# Nanobody design against an archaeal molybdopterin synthase sulfur carrier subunit

Target, the molybdopterin synthase sulfur carrier subunit from Archaea: MMVIKVKIFSTLAEKVGIREMDIEYKPKMTVRDIAKILASKYPKILELLDTEEILTAVNHRYTSPDTEVKDGDEVAFMPPVSGG

Starting nanobody, numbered sequentially along its chain: QVQLQESGGGLVQAGGSLRLSCAVSGSIDGLVAVGWYRQAPGKQREFVASIFSSGSTNYRDSVKGRFTISRDNAKNTVYLQMNSLKPEDTAVYYCNARLQRSDYLEDIAAYWGQGTQVTVSS

A model of the two together, with the target as the first chain:
């Protein structure tokens, strides 16, 4: 299949300008590499990721941004849960 | 409920080392990450380091190579080894735990400790 499904949630989707997209899977691709692709639409995303102001998940499980993805994975980007 | 107890803070000279501990207790099913944040007077709280249940780690760039986060699963304790300390590292250090309670991504909970003071003198 060679595709990663990317989902962007809540107010972050408004800033990025898209809620969902497919990207080409490449070997050894990480969640952070996907964020670099999204940075063309919203450059601040990388700063927010590095300060953990964005949460990331692979297949509905919260993970670190350095997590390697696999062909067919679903990757989600979300703002943090409020309360802090 | 989840309780976080930080320890290991103190006063140290620049270039010195400290090891912070965060003991995690309570209902920890779904624990996905434990991390450290810090807050200096007049500044916003900032991320320092985190360790995920997978073993993956993440570090603020300014502490990479000086700080090491690790975990002792037998004790449910996360450590932050801080080497080559600088006056700029002076802050209250807070432990943070994140738990995922369900497959709904919005069902993530965050818990905070009360903090431990680290003071690095020049």
């Amino acid at each position: 299949m060679m595709v990663i499904k990317v989902k962007i949630f809540s107010t972050l989707a408004e800033k990025v300008g898209i809620r969902e997209m497919d990207i080409e899977y490449k070997p050894k691709m990480t969640v952070r590499d996907i964020a670099k692709i999204l940075a063309s639409k919203y450059p601040k995303i990388l700063e927010l990721l590095d300060t953990e102001e964005i949460l990331t998940a692979v297949n509905h499980r919260y993970t670190s941004p350095d997590t390697e993805v696999k062909d067919g994975d679903e990757v989600a980007f979300m703002p943090p849960v409020s309360g802090g | 409920q989840v309780q976080l107890q930080e320890s290991g803070g103190g006063l140290v000279q620049a270039g010195g080392s400290l090891r912070l501990s965060c003991a995690v207790s309570g209902s920890i099913d779904g624990l996905v990450a434990v991390g450290w944040y810090r807050q200096a007077p007049g500044k916003q709280r900032e991320f320092v380091a985190s360790i995920f249940s997978s073993g993956s780690t993440n570090y603020r760039d300014s502490v990479k190579g000086r700080f090491t986060i690790s975990r002792d699963n037998a004790k449910n304790t996360v450590y932050l080894q801080m080497n080559s300390l600088k006056p700029e590292d002076t802050a209250v250090y807070y432990c943070n735990a994140r738990l995922q309670r369900s497959d709904y991504l919005e069902d993530i909970a965050a818990y905070w400790g009360q903090g431990t003071q680290v003071t690095v003198s020049s």

All structures and binding effects here come from computation rather than experiment.

## Trial 1

How does F52->L/S56->V/R98->V, spanning the nanobody's CDR2 and CDR3, affect binding?

Prediction: Affinity is much lower, so the starting design remains the parent sequence. In the parent, F52 rests against target Y62, T63 and S64, S56 grazes S64, and R98 forms a salt bridge with target E52 and a hydrogen bond with Y62. The variant cannot be placed reliably, and no single mutation can be blamed.

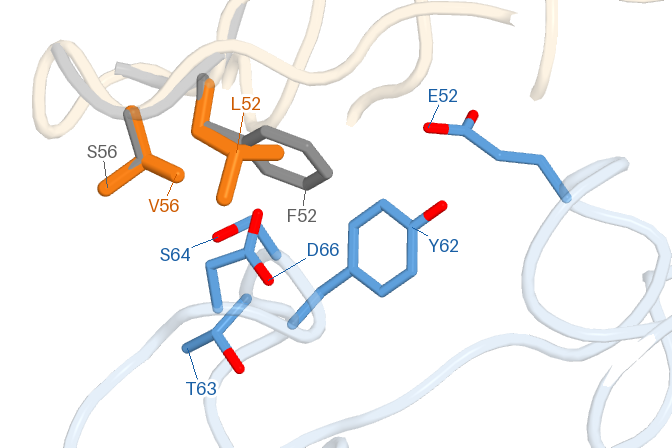
F52->L and S56->V overlaid on the parent's pose near target E52 and Y62 to S64, with old side chains gray, new ones orange and target residues blue. Here and below, any dashes link polar atoms that lie close in one sampled model; a bond that most other predictions lack is treated as absent in the text.

## Trial 2

What follows from F52->H/S56->Q in CDR2 together with L105->F in CDR3?

Prediction: The variant binds more weakly and is dropped. Nanobody L105 normally fills a largely nonpolar patch of target F9, A57, H60 and M78. Phenylalanine adds bulk there, while histidine makes position 52 more polar. Either could matter, but the modelled complex is too uncertain to tell.

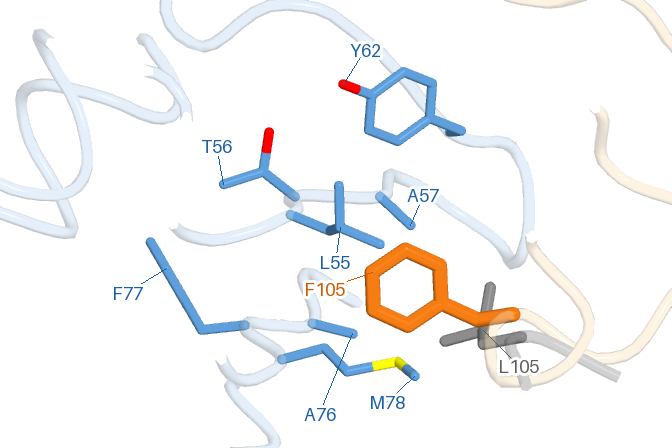
L105->F beside target A57, Y62, A76 and M78.

## Trial 3

What does F52->L/N58->D/D103->N do?

Prediction: It severely impairs binding and is not kept. Nanobody N58 in CDR2 hydrogen-bonds to target E52, so aspartate might repel that partner. The F52 ring also goes, while D103 in CDR3 only brushes target H60 and R61. No dependable pose emerges to separate these effects.

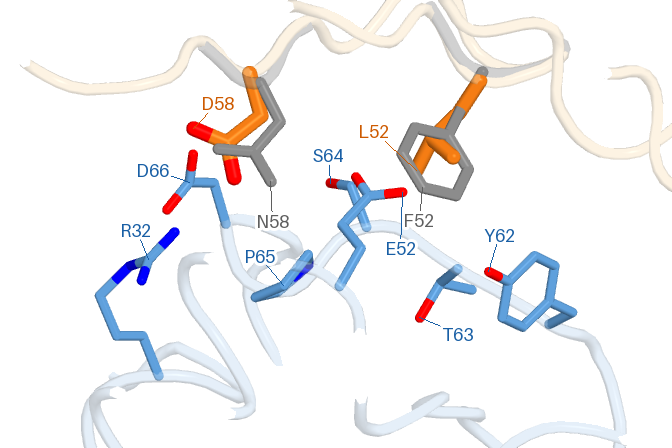
F52->L and N58->D overlaid on the parent's pose near target E52 and Y62 to D66.

## Trial 4

How does the nanobody respond to Q100->W in CDR3?

Prediction: It binds far more weakly, and Q100 stays. The glutamine hydrogen-bonds to the backbone of target H60 and Y62 and lies against R61. The variant has no clear placement, plausibly because a bulky indole cannot reproduce the bonds of a slender amide.

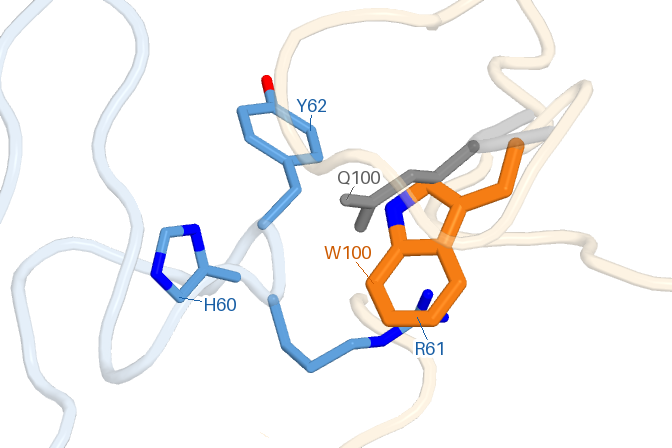
Q100->W overlaid on the parent's pose beside target H60, R61 and Y62.

## Trial 5

What is the effect of S56->R/R98->Y/L105->A?

Prediction: Affinity falls steeply, leaving the parent sequence in place. Alanine removes most of the side chain that covers target F9, A57 and M78, a plausible cost. However, nanobody position 56 also gains a charge and position 98 loses one, and the uncertain structure leaves the cause open.

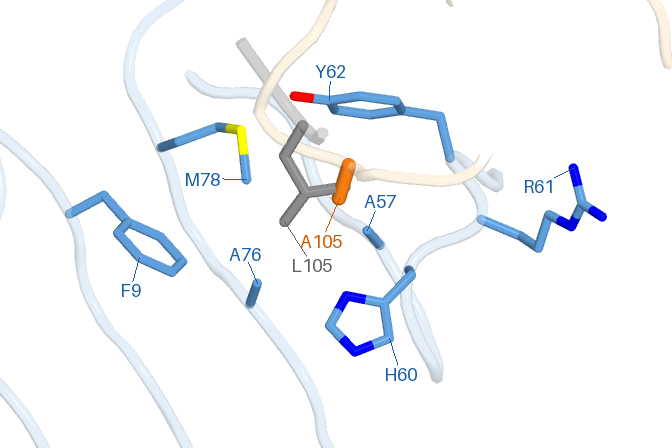
L105->A facing target F9, A57, H60 and M78.

## Trial 6

How does S50->D in CDR2 fare alongside R98->S/I108->L in CDR3?

Prediction: Binding is greatly impaired, and the variant is discarded. Nanobody S50 and R98 both engage target E52, while I108 contacts target Y62 and V81. Adding an acid near E52 while removing a positive charge may be unfavorable, though there is no reliable pose to confirm it.

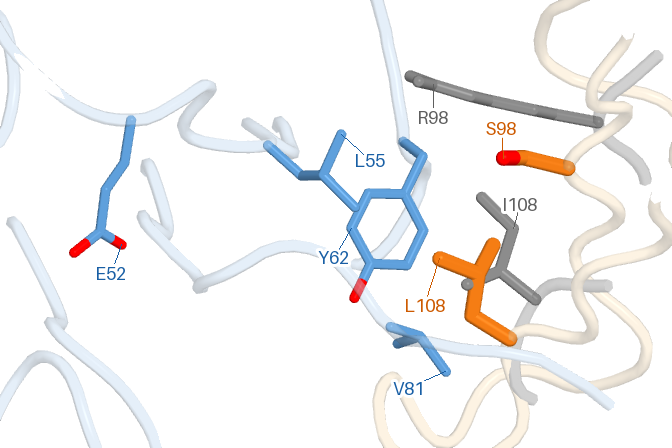
I108->L and R98->S near target E52, L55, Y62 and V81.

## Trial 7

What happens with F52->Q alone?

Prediction: Affinity is far lower, so F52 is retained. The variant's position on the target is unresolved, but this trial does isolate the CDR2 residue. A flat ring probably covers target Y62, T63 and S64 better than a flexible, polar side chain.

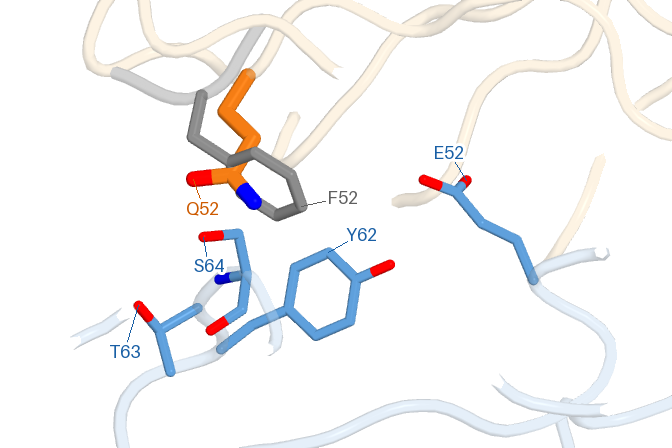
F52->Q next to target E52, Y62, T63 and S64.

## Trial 8

Where does F52->L/S56->R/R98->K leave binding?

Prediction: It is weaker, and the parent sequence stands. Lysine preserves the nanobody's positive charge near target E52, but leucine gives up the ring over target Y62 to S64, and arginine adds bulk nearby. With the complex poorly defined, their shares in the loss are unknown.

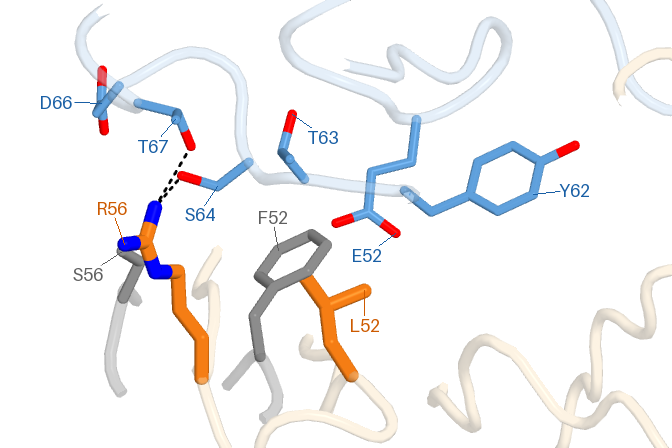
F52->L and S56->R near target E52, Y62, T63, S64 and D66.

## Trial 9

What does D103->Y in CDR3 do?

Prediction: Affinity is about the same, and the mutation is not adopted. Where aspartate only skims target H60 and R61, tyrosine lies against H60 and hydrogen-bonds to it. Meanwhile, nanobody Q100 loses its packing with target R61, and nanobody D61 approaches the like-charged target D50. These gains and losses may cancel.

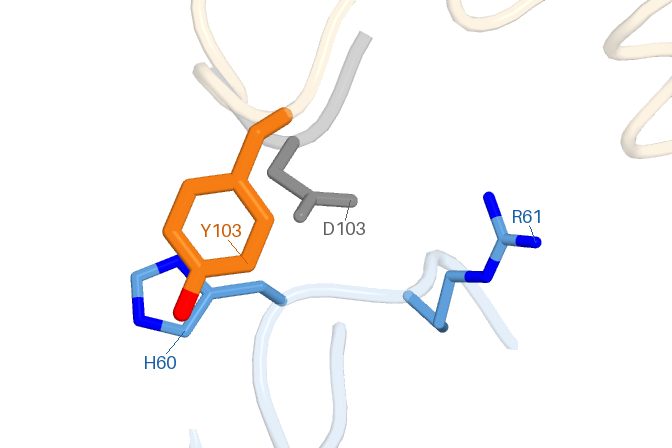
D103->Y beside target H60 and R61.

## Trial 10

How does the CDR3 pair Q100->Y/S102->M fare?

Prediction: The nanobody binds much more weakly, so neither mutation is kept. No trustworthy pose is found. S102 hardly reaches target R61, whereas Q100 bonds to the target backbone. As in trial 4, replacing that amide with a ring is the likelier cause, though it is not isolated here.

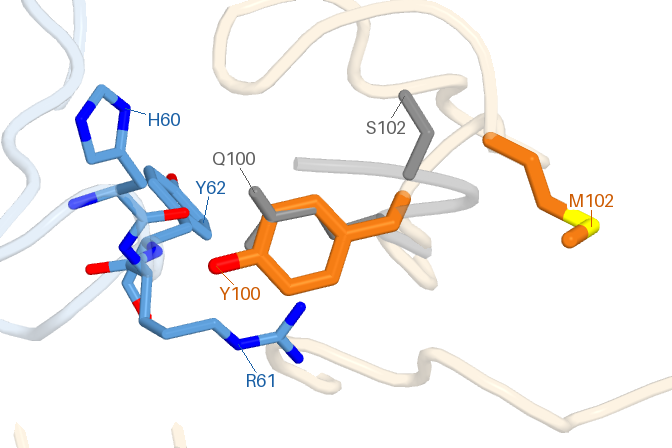
Q100->Y and S102->M overlaid on the parent's pose near target H60, R61 and Y62.

## Trial 11

What happens with R98->V alone?

Prediction: Binding improves, and this variant becomes the parent sequence. Valine gives up the salt bridge to target E52 and the hydrogen bond to Y62, and only grazes L55. Nanobody F47 now packs against target E53 in place of T51, S50 switches its hydrogen bond from E52 to E53, and N58 releases E52. Nanobody R60 gains a bond to the backbone of target D50.

Valine's own contacts do not explain the gain, but removing arginine may let the interface settle more favorably. The result also suggests that trial 1 suffered from its CDR2 mutations.

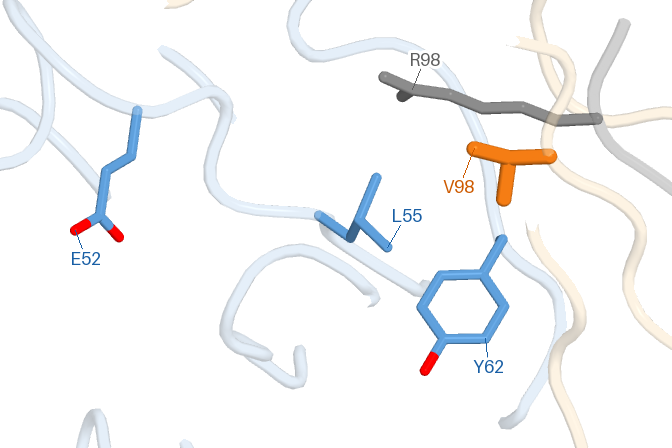
R98->V near target E52, L55 and Y62.

## Trial 12

On this parent sequence, what does F52->H/I108->V/A110->V do?

Prediction: Affinity is lower, and the mutations are dropped. Nanobody H52 keeps contact with target T63 and S64 and bonds to the S64 backbone, but loses P65. V108 still meets target Y62 and V81, while V110 touches V81 less than alanine does, and nanobody W112 leaves target G83. The new hydrogen bond seems not to repay the lost packing.

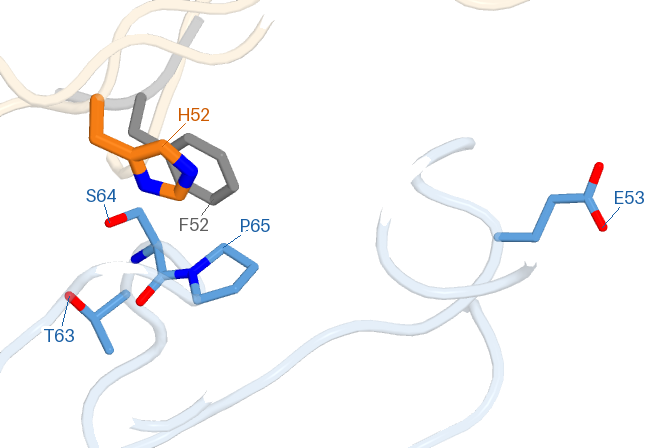
F52->H beside target E53, T63, S64 and P65.

## Trial 13

What is the effect of V98->Y/D103->T in CDR3?

Prediction: The variant binds more tightly and becomes the parent sequence. Nanobody Y98 reaches target L55, P80 and V81, a nonpolar surface that valine scarcely touches. T103 gives up the salt bridge that D103 makes with target R61 in the R98->V design. Nanobody W112 moves from target G83 to G84, A110 loses V81, and nanobody D61 is no longer close to target D50. The tyrosine's packing is an attractive explanation, but the two mutations are not separated.

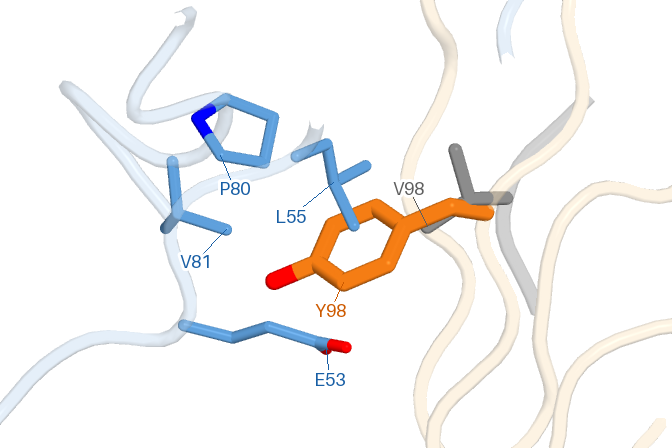
V98->Y near target E53, L55, P80 and V81.

## Trial 14

How does L105->W change binding?

Prediction: It impairs binding, so L105 stays. Tryptophan keeps leucine's contacts with target F9, A57, H60 and Y62, extends to A76 and M78, and hydrogen-bonds to H60. However, the bond from this residue's backbone to target Y62 disappears, and nanobody W112 leaves target G84. The larger ring may disturb how CDR3 sits in this parent.

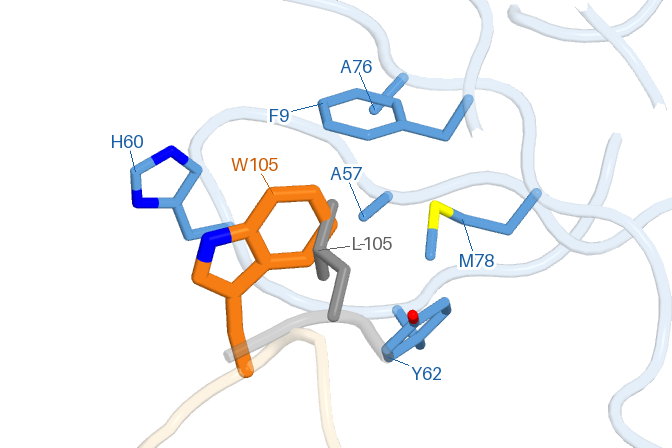
L105->W among target F9, A57, H60, Y62, A76 and M78.

## Trial 15

What follows from Y98->R/I108->Y?

Prediction: Affinity drops sharply, and the parent sequence is unchanged. Nanobody R98 restores the salt bridge with target E52 but abandons L55, P80 and V81. Y108 adds target L55 and V81 to the Y62 contact of isoleucine. Trial 11 also disfavors arginine at 98, though crowding by Y108 could contribute.

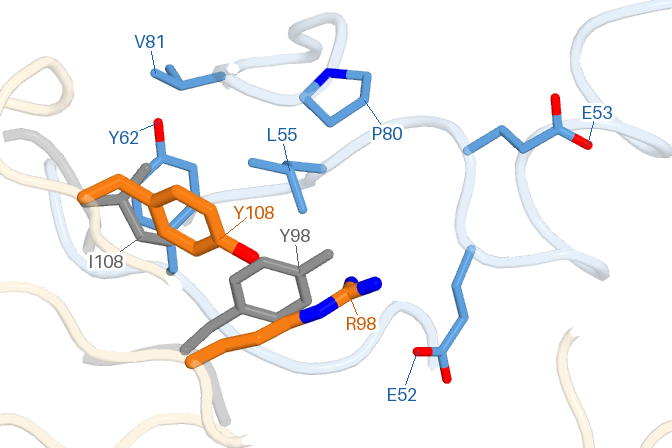
I108->Y and Y98->R near target E52, L55, Y62, P80 and V81.

## Trial 16

What does S54->K in CDR2 do?

Prediction: The nanobody binds more weakly, and S54 is kept. Serine hydrogen-bonds to target S64, whereas lysine loses that bond and brings a positive charge near target R61. Repulsion probably adds to the cost, and nanobody W112 also loses target G84.

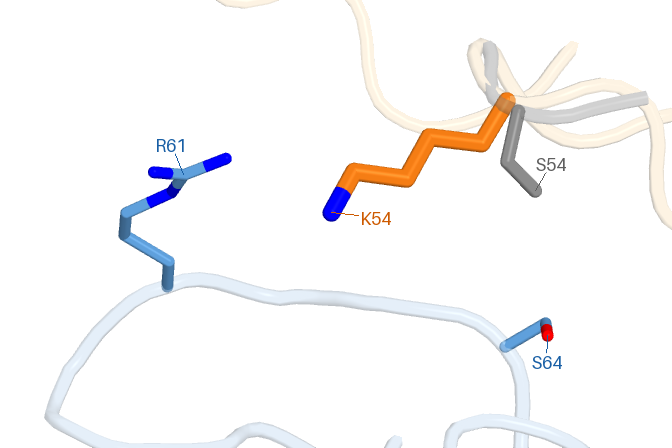
S54->K near target R61 and S64.

## Trial 17

How does A33->T/F52->W/L105->W, with a mutation in each CDR, fare?

Prediction: Affinity is higher, and the variant becomes the parent sequence. Nanobody T33 only brushes target E52, but W52 hydrogen-bonds to it and spreads across E52, L55, Y62, T63 and S64. W105 reaches target A76 and M78, this time keeping its backbone bond to Y62.

The nanobody also shifts on the target. Its Y37 gains a hydrogen bond to the backbone of target T51, N58 to E52, and Y98 to the E52 backbone, while Q100 loses its bonds to H60 and Y62. Since L105->W alone is unfavorable, the gain seems to need one or both companion mutations, perhaps through this shift.

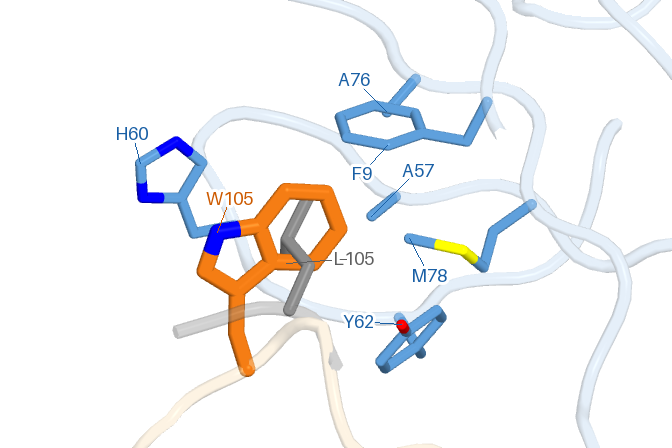
L105->W against target F9, A57, H60, Y62, A76 and M78.

## Trial 18

What is the effect of T33->L in CDR1 with Y111->S in CDR3?

Prediction: Binding is much weaker, and neither mutation is carried forward. Nanobody S111 loses tyrosine's contact with target G83, and L33 grazes target L55 instead of E52. Nanobody S50 gains packing against target E52, but W52 loses L55, and Y37 and Y98 lose their bonds to the backbone of target T51 and E52, respectively. Leucine may crowd the center while serine loosens the edge, though their effects cannot be separated.

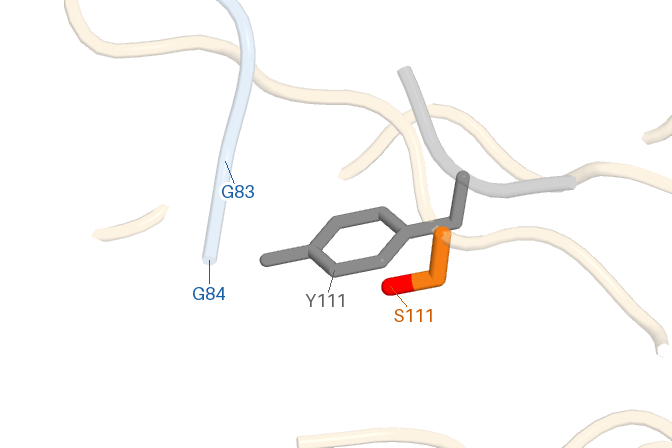
Y111->S beside target G83 and G84.

## What this target wants from a binder

The best design comes from trial 17. It carries A33->T/F52->W/R98->Y/D103->T/L105->W and is predicted to bind far more tightly than the start, with a confidently modelled interface.

Final nanobody: QVQLQESGGGLVQAGGSLRLSCAVSGSIDGLVTVGWYRQAPGKQREFVASIWSSGSTNYRDSVKGRFTISRDNAKNTVYLQMNSLKPEDTAVYYCNAYLQRSTYWEDIAAYWGQGTQVTVSS

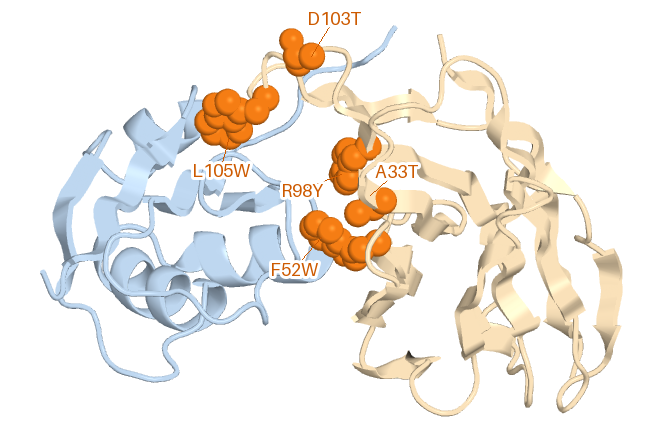
The final complex, with the target pale blue, the nanobody pale orange and side chains that differ from the start as orange spheres.

The predictions favor broad aromatic and nonpolar coverage. Nanobody W52 spans target L55 and Y62 to S64, Y98 and I108 cover L55 and P80, and V32 and I108 meet Y62. Position 105 fills the patch around target F9, A57 and M78, where leucine serves well and tryptophan is favored only together with T33 and W52.

Around target T51 and E52, the predictions favor neutral hydrogen-bond partners, namely nanobody Y37, S50, W52, N58 and Y98, with F47 packed alongside. At the target's tail, the backbones of nanobody I108 and A110 bond to V81, A110 also bonds to G83, and Y111 rests on G83.

The predictions disfavor glutamine at nanobody position 52, lysine at 54, arginine at 98 despite its salt bridge, and a bulky ring at 100 in the starting design. Leucine or histidine at 52, acids at 50 or 58, and T33->L/Y111->S also look unpromising, although that evidence comes only from combined mutations.